User: The target is the flagellar protein FliT from an unclassified Candidatus Arthromitus.

Target sequence: MEELVYNQLKIFKDLTMRIIDAVNFEDTELVLDLMDERQIILNELDGCDKDVLIKCANDLDIIKMDLLLESLMKNKISDIYNEIKNISRERKTVQAYNNNNSSNYSAFVYEV

Starting nanobody, numbered sequentially: QVQLVESGGGLVQAGGSLRLSCAASGSISNAKRLGWYRQAPGKQRELVAAIYKHAGTLYADSVKGRFTLSRDNAKNTVYLQMNSLKPEDTAVYYCNVQLRNEYWGQGTQVTVSS

Modelled complex:
């Protein structure tokens, strides 16, 4: 029982390390596939004794690995979000330029 | 949609062997996880053995060394070889395949008499 939970969390940890590598290599399809496998392990551990789960997670240093992955993913999401904002600004600039060609006077008033 | 059909269950004396088969109606080569669960009367369903796409094969402690999980991707079939069977192995055994969706077989009864 405790050995099974330990081995399941060992798989979870290995999957987490592989996700970190895949994020660094920008292999998005592999990242998603590995995250799905990791979620499958979490679902298998649902209903497990919380004290056993916490002990095994501590023994395997899983919290530290999850914090590392979380930080890496936050940085990637932030990069994607900033790119979307840049695209939106480019679209607004194009629309303002097109509107300025048809309403040049108004564009000068609101440029700032 | 994938359909799973189990076979190979039955009545066997303690110390005996059975081989369970699970035939899938579609490809299982890209399954994220595949294997077998079991449920004894009055107990919750438990994992028996699973193959993970990127992490190998895991066995429950109670069956380690006695059961062997394998697959034949060309036949879209999952196997469970059960040796040295014990009365405690008596349960309904369910094939499970996790692709994009999760699929379950109907179950096959294994009964081990003392």

All structures and outcomes here are computed predictions, not measurements.

The first trial is R33L/Y59K. In the binder, CDR1's Arg33 touches target Ile40 and forms a salt bridge with Glu44, while CDR2's Tyr59 grazes target Leu4. Does the nanobody bind more or less avidly?

Expert: Far less avidly, by prediction. No reliable pose emerges. Losing the salt bridge is a plausible cause, but the two changes cannot be separated.

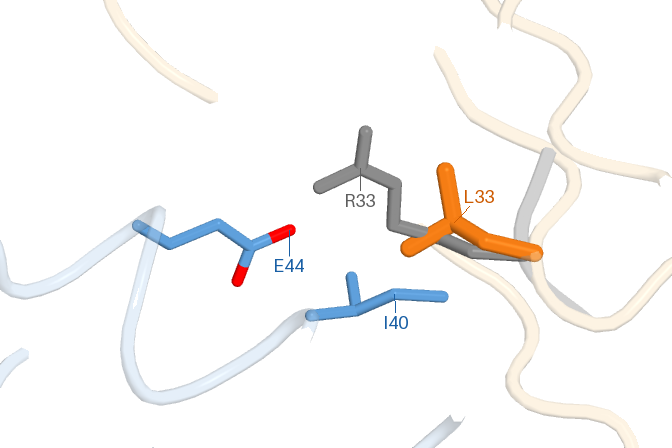
R33L is shown near target Ile40 and Glu44, with the old side chain gray, the new one orange and target residues blue. Dashes in these pictures mark polar contacts in a single prediction; the text counts only contacts that most of the models share.

User: Binder Lys32 pairs with target Asp33 and Asp36 and, like Gln98 in CDR3, rests against target Ile40. Does K32F/Q98T push affinity up or down?

Expert: Neither way, as modelled, so the starting sequence remains the working design. Phe32 lies against target Asp36, Glu37 and Ile40, and Thr98 still meets Ile40. Packing may make up for the lost salt bridges.

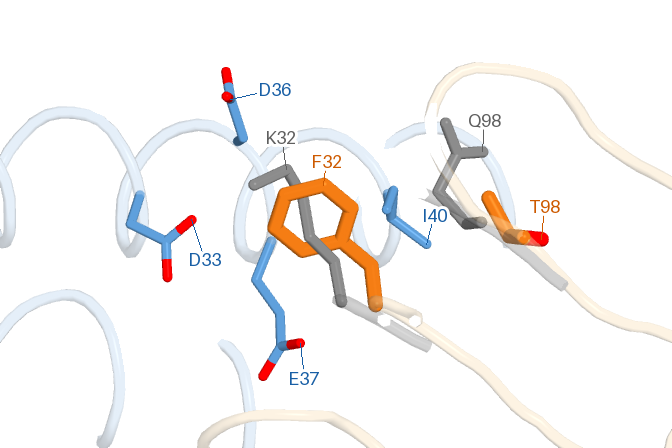
K32F/Q98T is shown with target Asp33, Asp36, Glu37 and Ile40.

User: R33K/A55Y alters the binder arginine facing target Ile40 and Glu44, and a CDR2 alanine that brushes target Ile11 and Glu37. Does it weaken or strengthen the grip?

Expert: It strengthens the predicted grip and becomes the working design. Lys33 keeps arginine's contacts, while Tyr55 settles against target Ile11. The added hydrophobic contact may help, though neither change is tested alone.

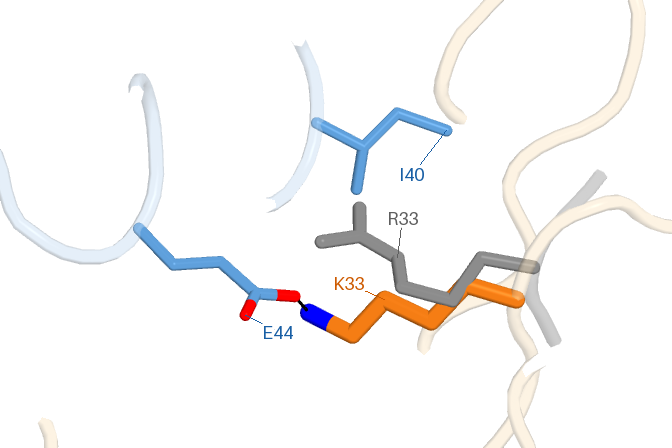
R33K is shown with target Ile40 and Glu44.

User: Binder Lys33 pairs with target Glu44, and both it and Gln98 touch target Ile40. After K33Q/Q98N, is binding more or less avid?

Expert: Apparently neither; predicted binding is about the same, and neither change is kept. Both new residues touch target Ile40, and Gln33 hydrogen-bonds to Glu44, suggesting that a neutral donor can replace the charge.

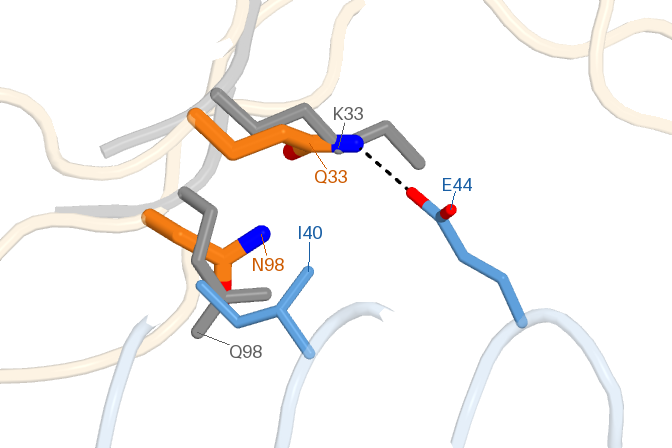
K33Q/Q98N is shown with target Ile40 and Glu44.

User: Lys53 in CDR2 forms a salt bridge with target Asp33 and leans on Glu37. Which way does K53R move affinity?

Expert: Up, in the prediction, and it joins the working design. Arg53 forms salt bridges with both acids, probably because its broad guanidinium group can span them. Binder Tyr55 also gains hydrogen bonds to target Asp14 and Arg18, although binder His54 loses some contacts.

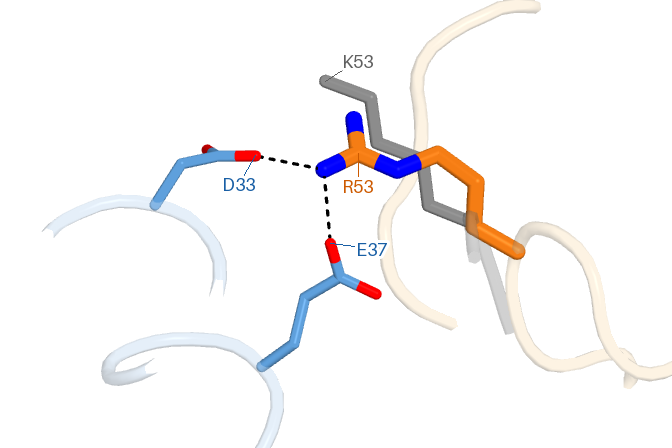
K53R is shown with target Asp33 and Glu37.

User: In CDR2, Tyr52 touches target Ile11 and Ile41 and hydrogen-bonds to Glu44, while Leu58 lies along target Leu4, Asn7, Gln8 and Ile11. Does Y52W/L58I loosen or tighten the hold?

Expert: It loosens the modelled hold and is dropped. Trp52 touches more of the target but loses the hydrogen bond, and Ile58 reaches only target Ile11. The missing hydroxyl may matter, but either change could be responsible.

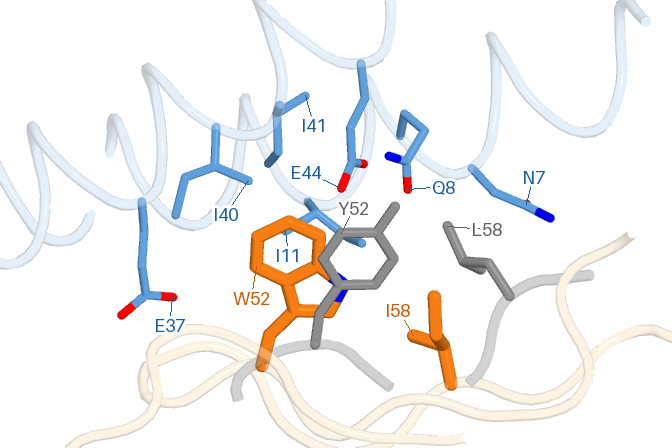
Y52W/L58I is shown with target residues including Ile11, Ile41 and Glu44.

User: Binder Lys33 meets target Ile40 and Glu44; Tyr55 touches target Ile11 and Leu15 and hydrogen-bonds to Asp14 and Arg18. With K33P/Y55S, is binding more or less avid?

Expert: Far less avid, by prediction, with no dependable pose. Proline cannot pair with an acid and may distort the backbone, while serine lacks the ring's reach. Either could explain it.

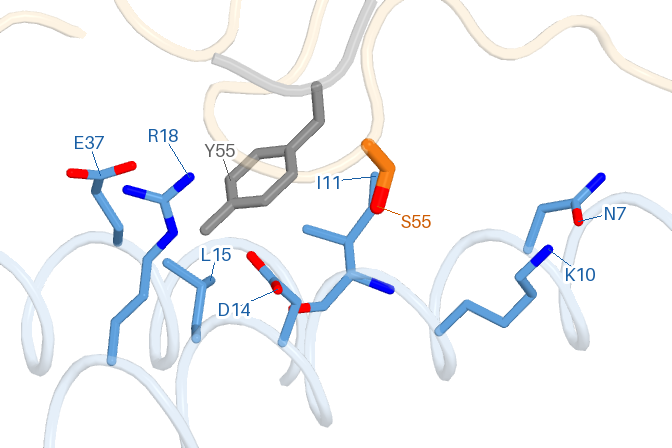
Y55S is overlaid on the earlier design's pose, near target Ile11, Asp14, Leu15 and Arg18.

User: Y55K puts lysine in place of that same tyrosine, beside target Ile11, Asp14, Leu15 and Arg18. Does affinity rise or fall?

Expert: Predicted affinity falls sharply, and the binder cannot be placed with confidence. Although target Asp14 offers an opposite charge, lysine gives up the aromatic surface and may be repelled by Arg18.

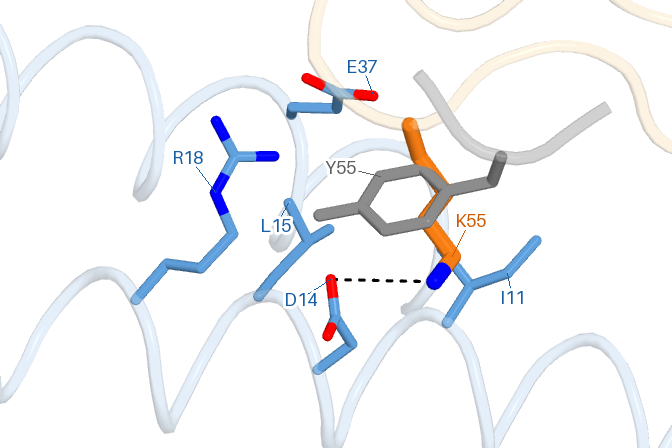
Y55K is shown with target Ile11, Asp14, Leu15, Arg18 and Glu37.

User: K33G removes the binder side chain that touches target Ile40 and pairs with Glu44. Is the grip weaker or stronger?

Expert: Much weaker, as computed, with no trustworthy pose. This single change shows that the position matters. Since glutamine is tolerated, the likely cause is losing a polar partner for target Glu44, or extra backbone flexibility, more than losing the charge.

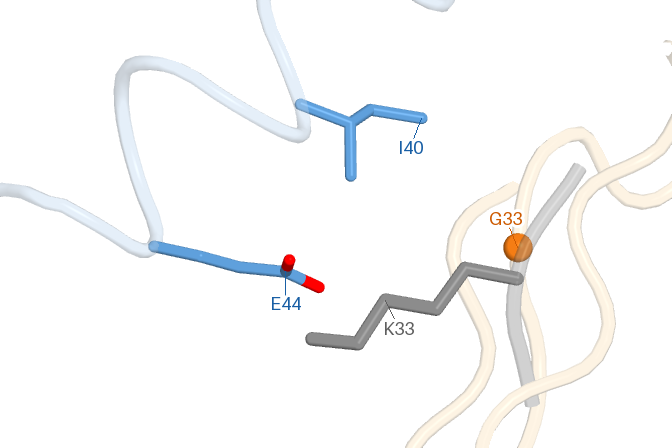
K33G is shown with target Ile40 and Glu44.

User: Binder Tyr59 only grazes target Leu4. After Y59G, does the nanobody bind more or less avidly?

Expert: Less avidly, the prediction says, so tyrosine stays. Gly59 has no stable target contact, and other contacts shift, with binder Lys32 losing its salt bridge to target Asp33. So faint an original contact hardly explains the decline; the tyrosine may support the nanobody's own structure.

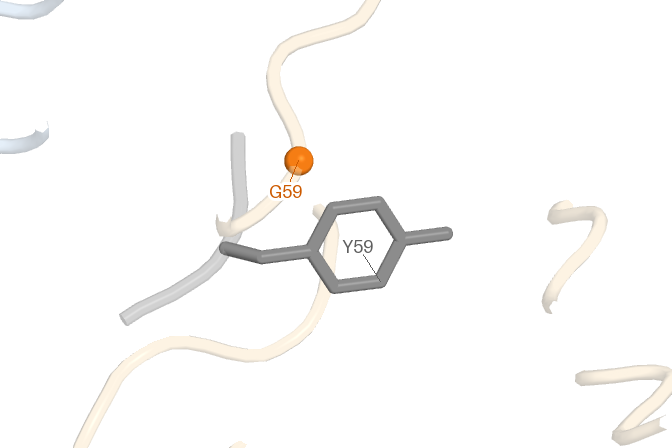
Y59G is shown with no target residue close enough to draw.

User: Binder Tyr55 still sits against target Ile11 and Leu15, bonding to Asp14 and Arg18. Does Y55Q push affinity up or down?

Expert: Down, as modelled, so the working design stands. Gln55 keeps target Ile11 and the hydrogen bond to Asp14, but misses Leu15 and Arg18. An amide seems to do only part of tyrosine's job.

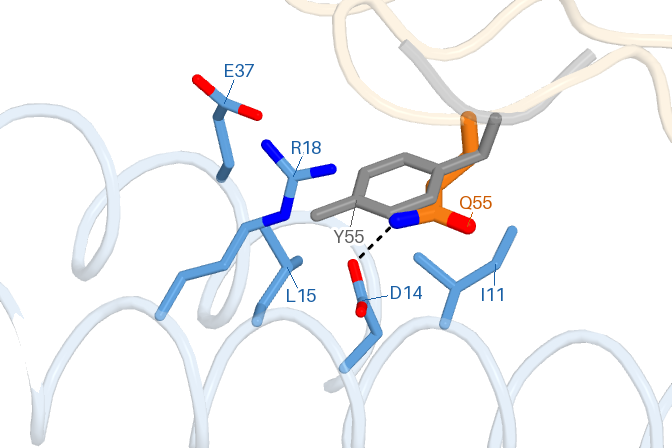
Y55Q is shown with target Ile11, Asp14, Leu15, Arg18 and Glu37.

User: Binder Leu58 contacts target Leu4, Asn7, Gln8 and Ile11. Does L58M weaken or strengthen the grip?

Expert: It strengthens the predicted grip and is carried forward. Met58 touches only target Ile11, so its own contacts do not explain the gain. Its flexibility may let the binder settle differently: His54 regains target Arg18 and Leu34, while binder Lys32 and Lys33 shed some contacts.

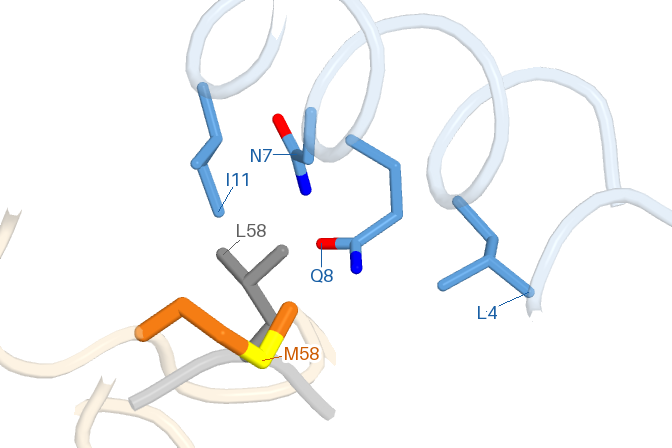
L58M is shown with target Leu4, Asn7, Gln8 and Ile11.

User: His54 in CDR2 touches target Leu34 and has backbone hydrogen bonds with Arg18 and Glu37; binder Gln98 rests on target Ile40. Is binding more or less avid after H54W/Q98V?

Expert: More avid, by prediction, and both changes enter the working design. Trp54 keeps those contacts and extends to target Leu30 and Asp33, while Val98 scarcely reaches Ile40. A larger ring covering the leucines is a plausible reason, though its effect is not isolated.

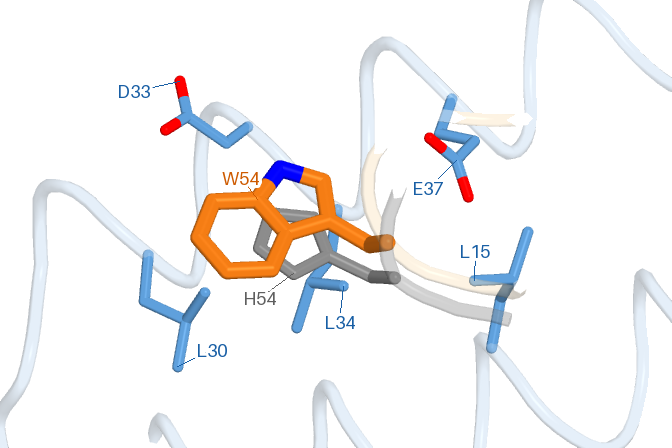
H54W is shown with target Leu15, Leu30, Asp33, Leu34 and Glu37.

User: Binder Lys33 pairs with target Glu44, and Tyr55 now touches target Ile11 and Asp14, with a backbone hydrogen bond to Glu37. Does K33N/Y55A raise or lower affinity?

Expert: It greatly lowers expected affinity, leaving no reliable pose. Asparagine may be too short to reach target Glu44, and alanine gives up the ring's packing. The starting design does find a pose with Ala55, so alanine alone may not account for this.

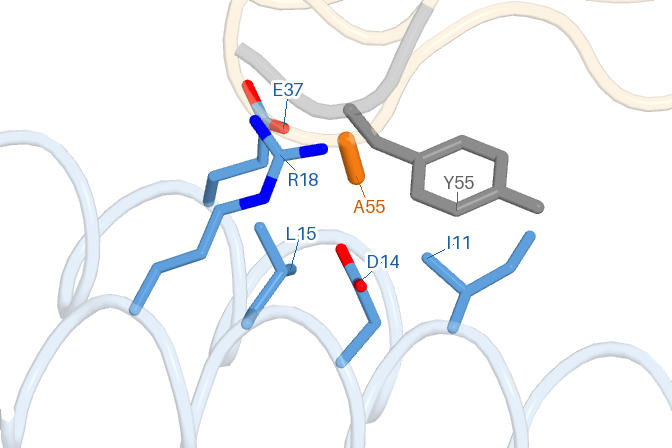
Y55A is overlaid on the earlier design's pose, near target Ile11, Asp14 and Glu37.

User: Binder Tyr52 now hydrogen-bonds to target Gln8 and Glu44 and lies against Glu37 and Ile41. Does Y52G loosen or tighten the hold?

Expert: It loosens the predicted hold severely, and no convincing complex results. Glycine removes both ring and hydroxyl, probably leaving a gap in the interface.

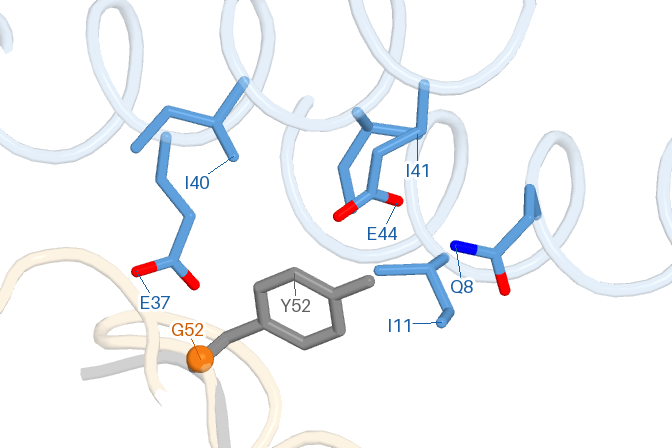
Y52G is overlaid on the earlier design's pose, near target Gln8, Glu37, Ile41 and Glu44.

User: Y52S replaces the same tyrosine, facing target Gln8, Glu37, Ile41 and Glu44, with serine. Is binding more or less avid?

Expert: Far less avid, as computed, again without a dependable pose. Serine has a hydroxyl, but presumably cannot fill the space or reach tyrosine's partners.

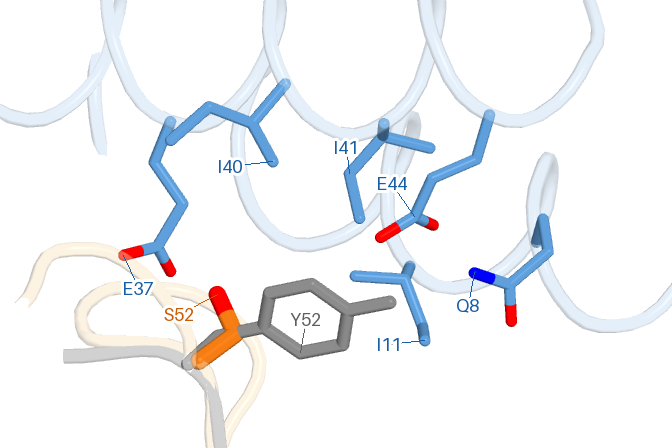
Y52S is overlaid on the earlier design's pose, near target Gln8, Glu37, Ile41 and Glu44.

User: Which design comes out best overall?

Expert: The one carrying R33K/K53R/H54W/A55Y/L58M/Q98V. It is predicted to bind far better than the start, with a confidently modelled interface.

Its sequence is: QVQLVESGGGLVQAGGSLRLSCAASGSISNAKKLGWYRQAPGKQRELVAAIYRWYGTMYADSVKGRFTLSRDNAKNTVYLQMNSLKPEDTAVYYCNVVLRNEYWGQGTQVTVSS

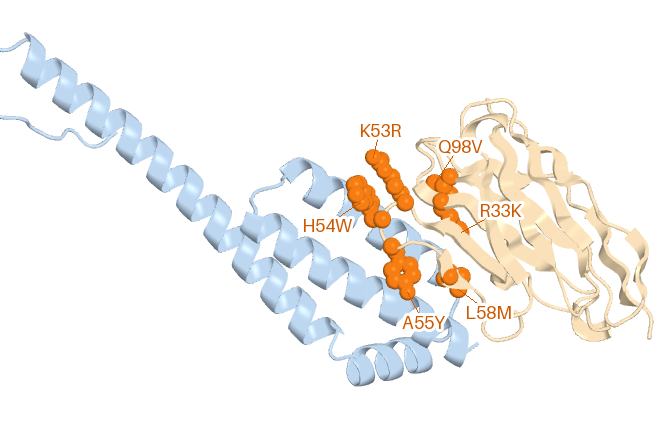
The final complex shows the target in pale blue and the binder in pale orange, with side chains that differ from the start as orange spheres.

User: What does this target want from a binder?

Expert: The predictions favor an aromatic CDR2 against FliT's helices, where hydrophobic residues lie among acidic ones. That means Tyr52 covering target Ile41 and bonding to Gln8 and Glu44, Tyr55 against target Ile11 and Asp14, and probably Trp54 over target Leu30 and Leu34. They also prefer arginine to lysine at binder position 53, near target Glu37, and methionine to leucine at 58, against target Ile11.

At binder position 33, they favor a long, positive or hydrogen-donating side chain that reaches target Glu44. Positions 32 and 98 appear more tolerant. They argue against small residues at 52, lysine or glutamine at 55, and glycine at 33 or 59.